Designing a minibinder against ribonuclease P protein component 4

How does a small protein hold on to a surface that is both greasy and positively charged? That is the problem posed by this site on ribonuclease P protein component 4 from Cuniculiplasma, a subunit of the enzyme that trims precursor tRNA. Its strands display aliphatic and aromatic side chains, with lysines, arginines and exposed backbone groups close by. A binder has to cover nonpolar surface while leaving the polar groups either in water or with a suitable partner.

The target sequence is: MKPNKNETRNVALKRIDYLYNLMNSESVVPKSEIVKQIEKLSVRFDITLSKNIKRSYCKNCKYPYEHNYRLRIKKGKVLVTCLNCNNIRRFDISH

The starting design, a minibinder of 69 residues, is: DNVYKSSGYRAMKKEVMRMSKKERKENLDFLLKKVKKGENPFLFLIGNIGIPFSKKEREAQIKFLKSLQ

Co-folded model of the target and the binder:
Amino acid sequence: MKPNKNETRNVALKRIDYLYNLMNSESVVPKSEIVKQIEKLSVRFDITLSKNIKRSYCKNCKYPYEHNYRLRIKKGKVLVTCLNCNNIRRFDISH
Amino acid sequence: DNVYKSSGYRAMKKEVMRMSKKERKENLDFLLKKVKKGENPFLFLIGNIGIPFSKKEREAQIKFLKSLQ
């Protein structure tokens, strides 16, 4: 019996959840590699990552934000600067 | 439960304390209006993003914002 896409997709979802928890733990694995694995699984299995996961790391350098970011608030907007690569990510909080 | 020690809430507090008194009032009034209307402006805070916006989370966000006024 061949595994169908939904069965392998469910395994990928569980693996993404595991990797996300590992990313936020005191792991010795390079965290940018964990993030890259999460993204690879998302693309391979057509999985939309939750906002929780997508916003936990810098899209430019793929390093988890954790405590390595600066927050700035301007009316209706939140600006997040990655302290690893200085990329600025802007969020409109009006929605 | 120590929701105010999350990375996102701590970063928000740091930024608000940097503001002038006028800026703080304007931004906090804006955020309070959003949270009271059932919107979750903290969806964009790292470390708190993805938590369902329950009644308890809304009440916690209101309490947090008022503590910064």

All structures and binding outcomes here come from computation, and none from measurement.

In the starting model, the binder's first helix lies along target Y69, L71, R72 and I73. Its second helix meets target G76 and I93, and the following loop reaches across to target F91, Y65 and the helix bearing target R55. Each mutant is made from, and compared with, the best design so far, which we call the working design. Target residues are always labelled as such, and all others belong to the binder.

Mutant 1. R18->Y is predicted to lower affinity. R18, in the first helix, rests against target R72 despite their like charges. Removing that repulsion looks attractive, but the tyrosine variant has no reliably modelled pose, so its contacts cannot explain the loss. Neighbouring like charges are evidently not always a defect worth repairing. R18 stays.

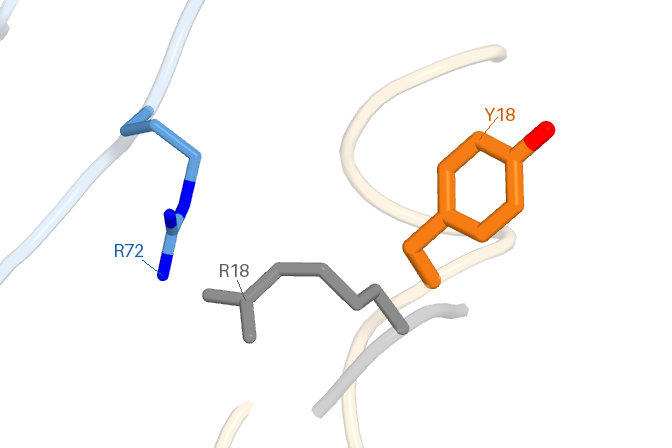
R18->Y beside target R72, with the old side chain in gray, the new one in orange and target residues in blue. Each close-up shows one of several predicted models, with close polar atoms joined by dashes; the text counts only contacts that most of the models share.

Mutant 2. One would expect I46->P to bind more tightly than the working design. In the binder's loop, isoleucine lies against target Y65 and Y69; proline keeps both and also reaches target V80. Elsewhere, the G8 backbone gains a hydrogen bond to target Y69 and N27 gains one to the backbone of target K75, while I49 leaves target R55. Proline restricts backbone rotation, so it may hold the loop in a shape that suits this nonpolar patch. The replacement is carried forward.

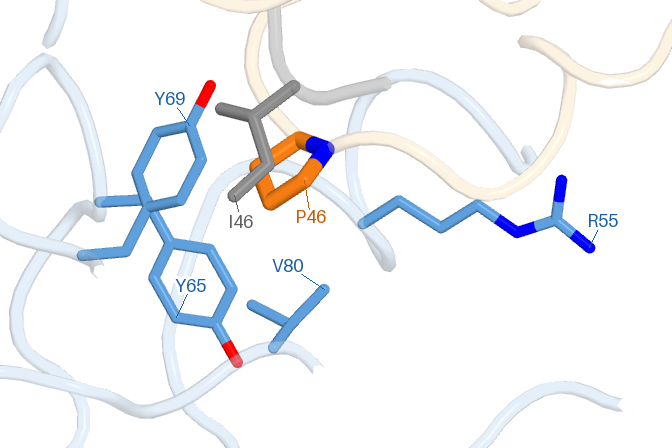
I46->P among target R55, Y65, Y69 and V80.

Mutant 3. E15->L + P46->F is computed to be strongly unfavorable for binding. E15, in the first helix, forms a salt bridge with target R72 and a hydrogen bond to the backbone of target I73, and a leucine side chain can make neither. Phenylalanine, meanwhile, puts a large ring where proline fits against target Y65, Y69 and V80. No dependable pose emerges, and this mutant alone cannot divide the blame. Both replacements are dropped.

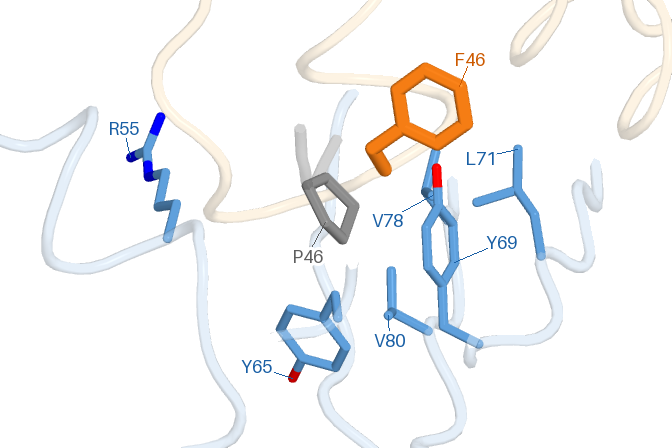
P46->F laid onto the earlier design's pose, with target R55, Y65, Y69, L71, V78 and V80.

Mutant 4. The short version for R10->E: much worse predicted binding. In the working design, R10 of the first helix lies against target H67 and hydrogen-bonds to it. With glutamate, the binder's placement becomes uncertain. Reversing the charge may disturb this contact or the binder's own helix, a reminder that a basic target need not welcome an acid at every position. We keep R10.

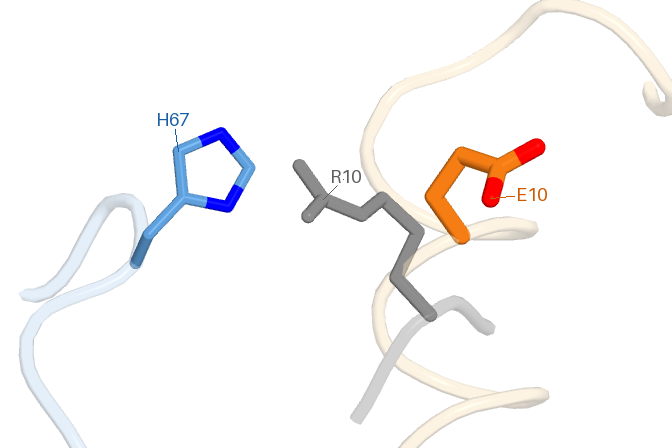
R10->E laid onto the earlier design's pose, next to target H67.

Mutant 5. L43->K + I49->A is modelled as affinity-enhancing. Loop position 43 hydrogen-bonds to target R55 through its backbone, and that bond survives the change of side chain. I49 has no steady contact at this stage, whereas alanine settles against target K51 and R55. The smaller residue may let the loop approach the target helix, although neither replacement is tested alone. Both enter the working design.

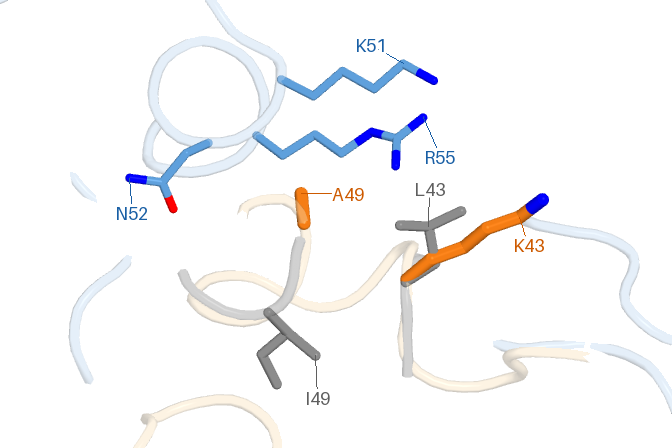
L43->K + I49->A near target K51, N52 and R55.

Mutant 6. We would expect F30->I to bind more weakly than the working design. The F30 ring projects from the second helix onto target G76 and I93, while isoleucine only grazes target G76. New contacts of N27 with target I73 and of K34 with target I93 do not compensate. Glycine leaves its backbone exposed, and a flat ring probably covers such a surface better than a short, branched side chain. F30 is retained.

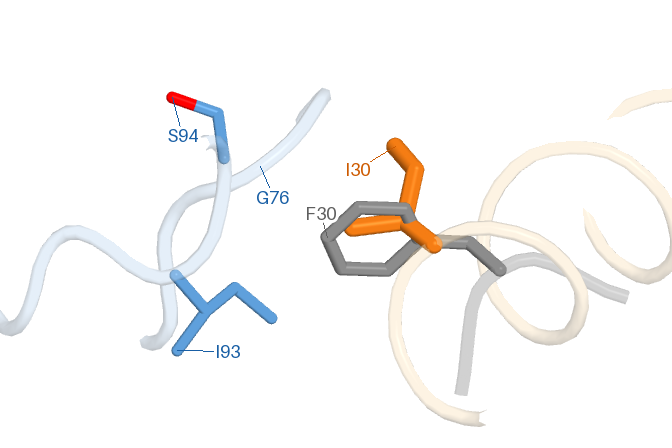
F30->I with target G76, I93 and S94.

Mutant 7. Y4->I is predicted to be neutral for binding. Neither side chain, in the loop near the binder's amino terminus, makes a lasting contact with the target, which fits the outcome. A49 picks up a contact with target N52, to no evident benefit. The working design is unchanged.

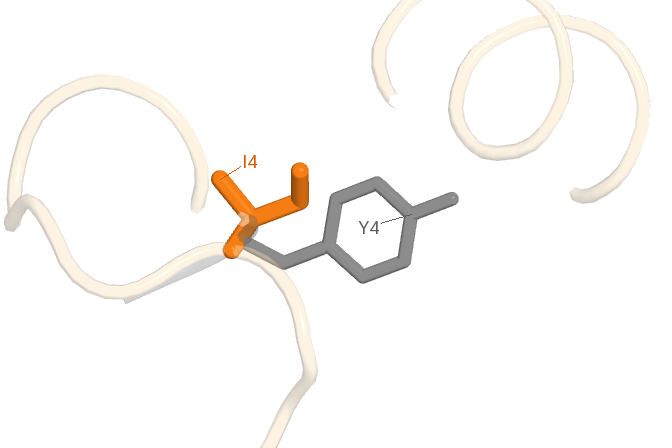
Y4->I, with no target residue close enough to be drawn.

Mutant 8. For R10->Y, the forecast in brief is no real change in binding. By now R10 only brushes target H67, and tyrosine lies more fully against it without bringing an advantage. Taken with mutant 4, this suggests that arginine is dispensable here and that the trouble with glutamate lies in what it introduces, perhaps its negative charge. The tyrosine is not adopted.

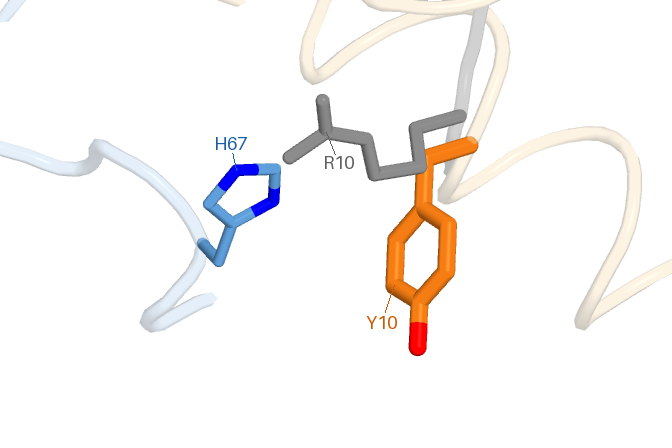
R10->Y beside target H67.

Mutant 9. N27->K is predicted to lower affinity sharply. N27, in the second helix, makes light contact with target I73, K74 and K75. The lysine variant cannot be placed with confidence, so we can only infer a cause: a longer, positive side chain may be both crowded and repelled beside the target's lysines. N27 stays.

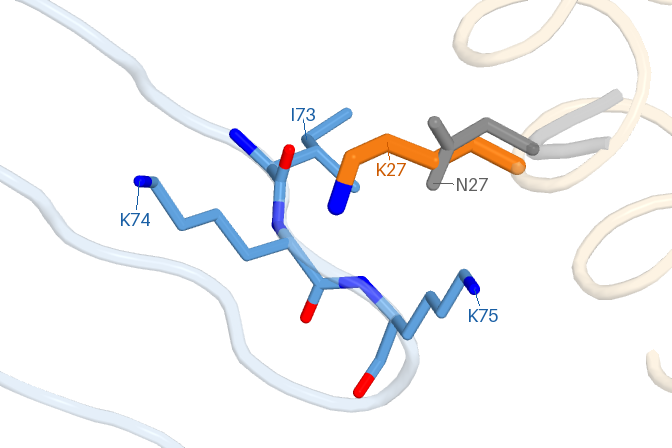
N27->K laid onto the earlier design's pose, with target I73, K74 and K75.

Mutant 10. One would expect F44->I + P46->F to bind far more weakly than the working design. In the loop, F44 covers target R55, F91 and I93, and P46 covers target Y65, Y69 and V80. Replacing both leaves no trustworthy pose. Phenylalanine at 46 is shared with mutant 3, which raises suspicion of its bulk, but in each case it has a companion that could be responsible. The pair is set aside.

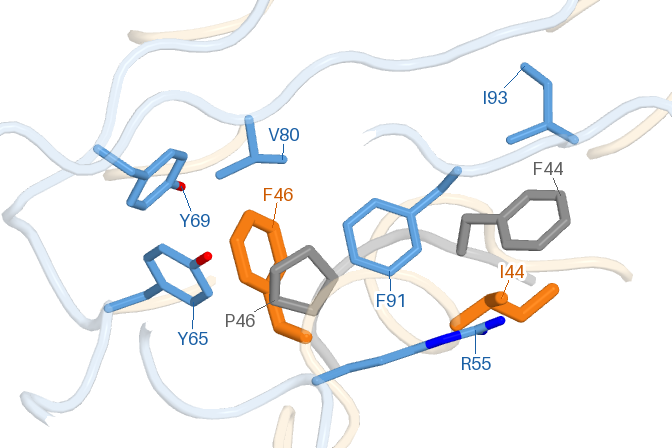
F44->I + P46->F among target R55, Y65, Y69, V80, F91 and I93.

Mutant 11. F44->W is computed to be about neutral for binding. Tryptophan meets target R55, F91 and I93, just as phenylalanine does. There appears to be room for the larger ring, but it finds no new partner. The working design keeps F44.

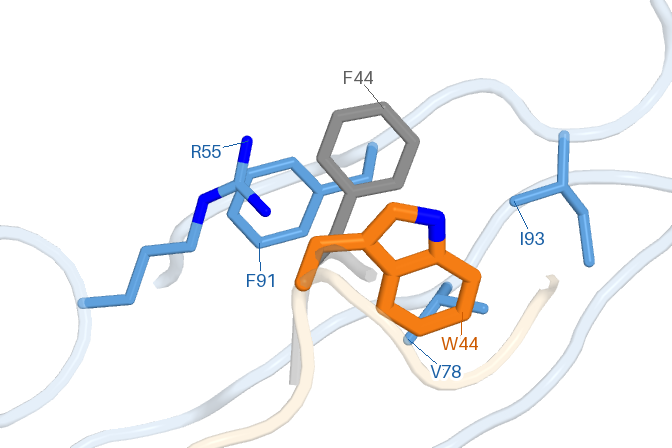
F44->W with target R55, V78, F91 and I93.

Mutant 12. The short version for E15->L: binding is expected to be far worse. Glutamate lies along target L71, R72 and I73, pairing its charge with the arginine and accepting a hydrogen bond from the isoleucine's backbone. Leucine offers only nonpolar surface, and no convincing complex results, so those polar bonds probably anchor the first helix. This replacement could by itself account for mutant 3, leaving the effect of P46->F unresolved. E15 is retained.

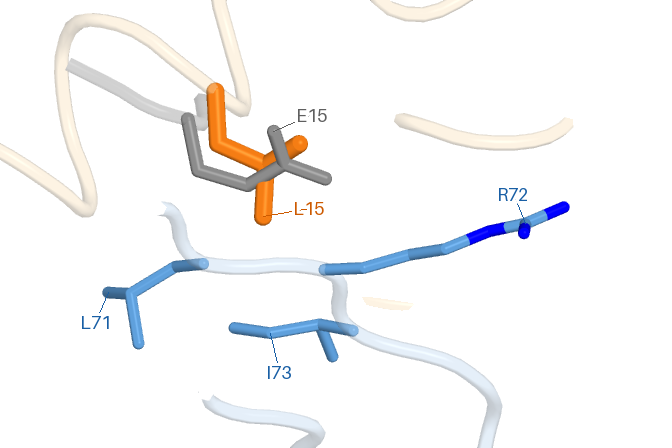
E15->L against target L71, R72 and I73.

Mutant 13. P46->G + G50->P is modelled as severely affinity-lowering. The first replacement removes the ring that sits on target Y65, Y69 and V80 and loosens the backbone. The second stiffens a position that just reaches target N52. Either could distort the loop, and without a reliable pose or single replacements we cannot tell which matters. Neither is kept.

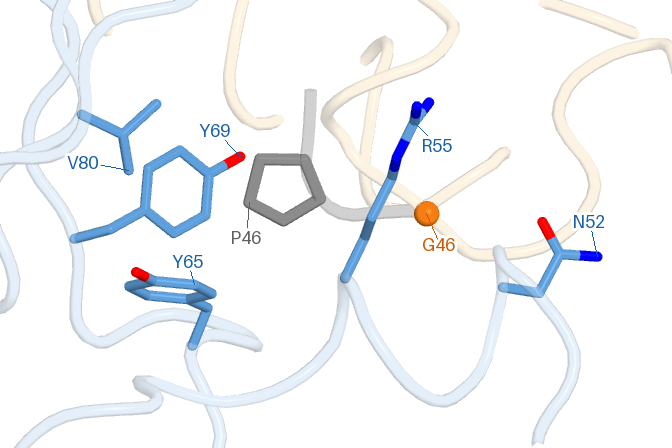
P46->G with target N52, R55, Y65, Y69 and V80.

Mutant 14. N27->Y would be expected to bind less tightly than the working design. Where asparagine lightly touches target I73, K74 and K75, tyrosine presses on target I73 and I93, and the binder shifts. G47 gains a backbone-to-backbone hydrogen bond with target R55, but M12 loses target I73, R18 loses target R72 and F30 loses target G76. The ring seems to win its own contacts at the expense of both helices. As in mutant 9, a larger residue fares worse, and N27 stays.

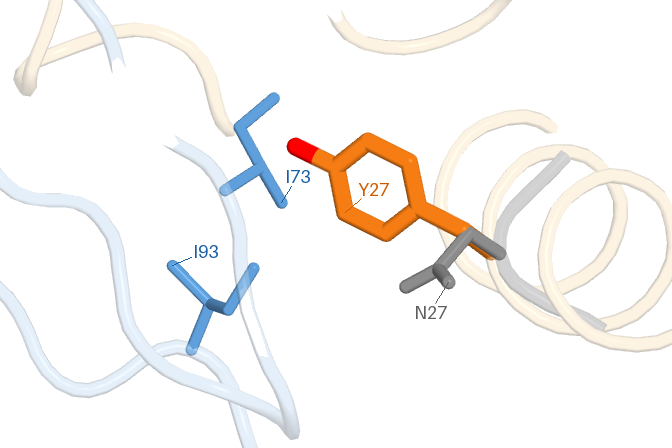
N27->Y with target I73 and I93, the old binder laid onto the new pose.

Mutant 15. F44->V is predicted to be favorable for binding. Valine keeps the contacts with target F91 and I93, but trades target R55 for the nonpolar target V78. Further along the loop, A49 now meets target N52, and the G50 backbone hydrogen-bonds to that same residue. Aromatic rings are tolerated at 44, yet a compact side chain may let the whole loop seat more closely. V44 joins the working design.

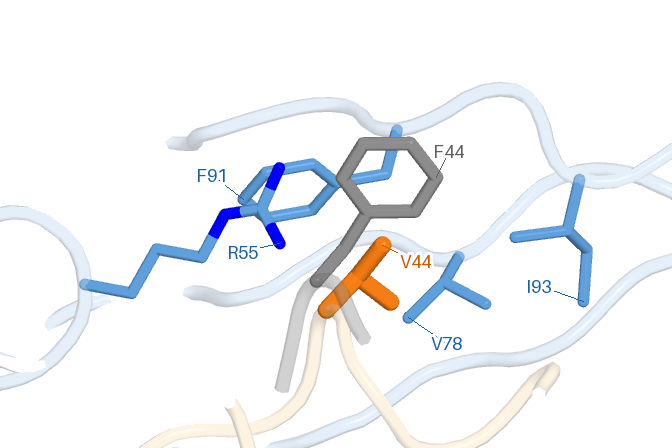
F44->V among target R55, V78, F91 and I93.

Mutant 16. For K43->W + V44->W, the prediction in brief is much worse binding. W43 keeps the backbone bond to target R55 and spreads over target R55, F91 and I93. W44 adds target L71 and V80 to the partners of valine. However, P46 loses target V80, and A49 and G50 lose their hold on target N52. Since a single tryptophan is tolerated in mutant 11, the loss may reflect both giving up valine and crowding the loop with adjacent rings. We keep K43 and V44.

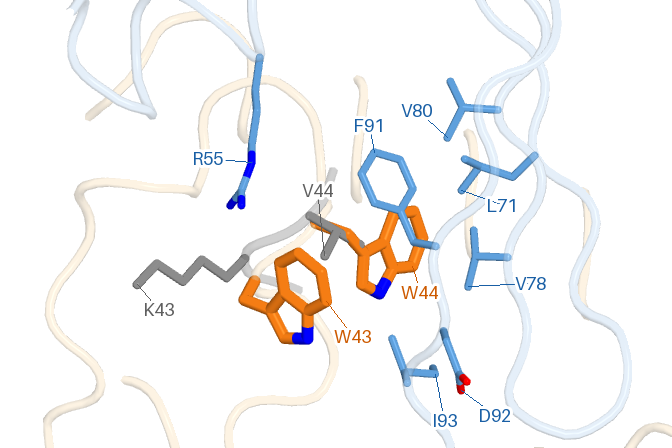
K43->W + V44->W with target R55, L71, V78, V80, F91, D92 and I93.

Mutant 17. N2->F is modelled as affinity-preserving. Neither asparagine nor phenylalanine engages the target steadily from this position near the amino terminus. A hydrophobic group presumably has little to offer without a surface to bury itself against. The replacement is not carried forward.

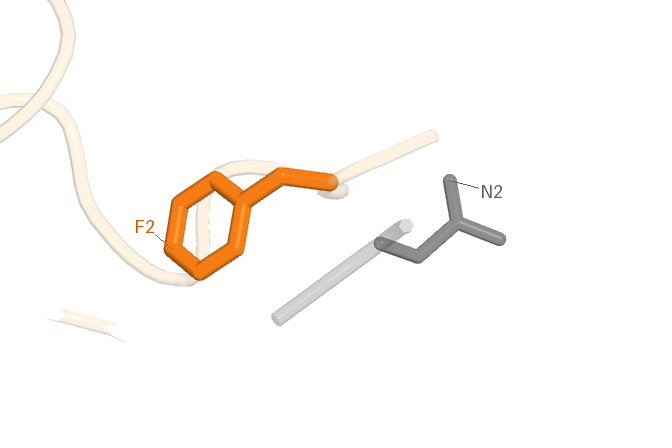
N2->F, the old binder laid onto the new pose, with no target residue near enough to be drawn.

Mutant 18. One would expect F30->I, now made in the design carrying V44, to bind far more weakly. Here F30 lies over target G76, I93 and S94, whereas isoleucine meets only target K75. Hydrogen bonds are also lost between the G8 backbone and target Y69, and between K34 and the backbone of target I93. The penalty is larger than in mutant 6, perhaps because this arrangement depends more on the ring. F30 stays.

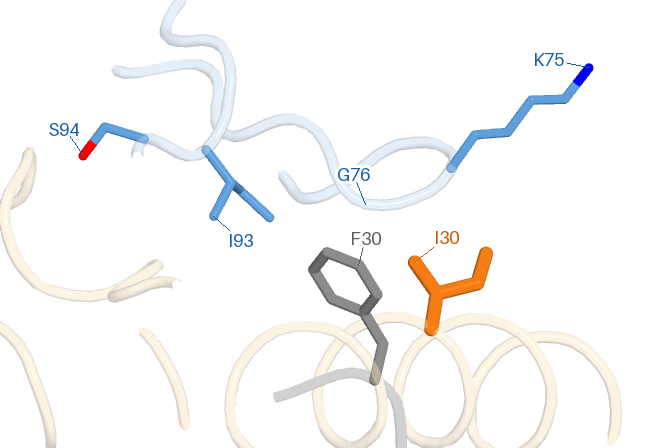
F30->I with target K75, G76, I93 and S94.

The best design overall is mutant 15, which carries L43->K + F44->V + I46->P + I49->A, all in the loop after the second helix. It is predicted to bind far better than the starting design, although confidence in its modelled interface is only moderate.

Its sequence is: DNVYKSSGYRAMKKEVMRMSKKERKENLDFLLKKVKKGENPFKVLPGNAGIPFSKKEREAQIKFLKSLQ

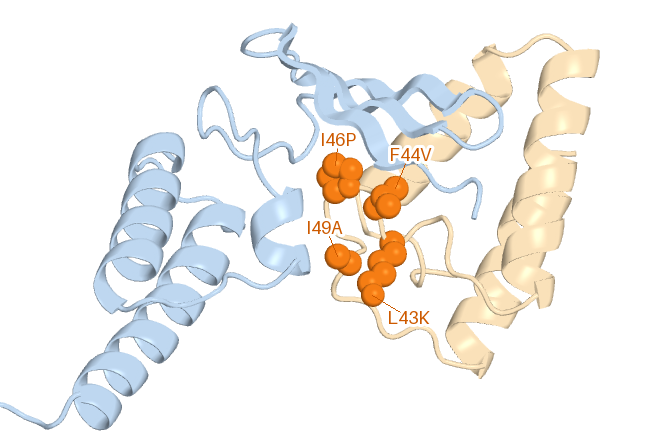
The whole final complex, with the target in pale blue, the binder in pale orange and the side chains that differ from the start as orange spheres.

What, then, does this target want from a binder? On the first helix, the predictions favor glutamate at 15, paired with target R72 and the backbone of target I73, and they prefer arginine to tyrosine at 18. S7 and G8 supply hydrogen bonds to target Y69, while A11, M12 and nearby M19 cover nonpolar surface around target L71 and I73, though none of these is tested by replacement. On the second helix, the predictions favor a small polar residue at 27, near the backbone of target K75, and an aromatic ring at 30, over target G76 and I93.

In the loop, they favor compact nonpolar side chains: valine at 44 against target V78, F91 and I93, proline at 46 against target Y65, Y69 and V80, and alanine at 49, which is tested only together with lysine at 43. They argue against leucine at 15, glutamate at 10, lysine or tyrosine at 27 and isoleucine at 30. They also disfavor adjacent tryptophans at 43 and 44, and every tested combination that removes P46, while the replacements at 2 and 4 make little difference. Overall, the predictions favor a binder that keeps its polar anchor and its aromatic ring in place and fits a compact loop against the target's strands.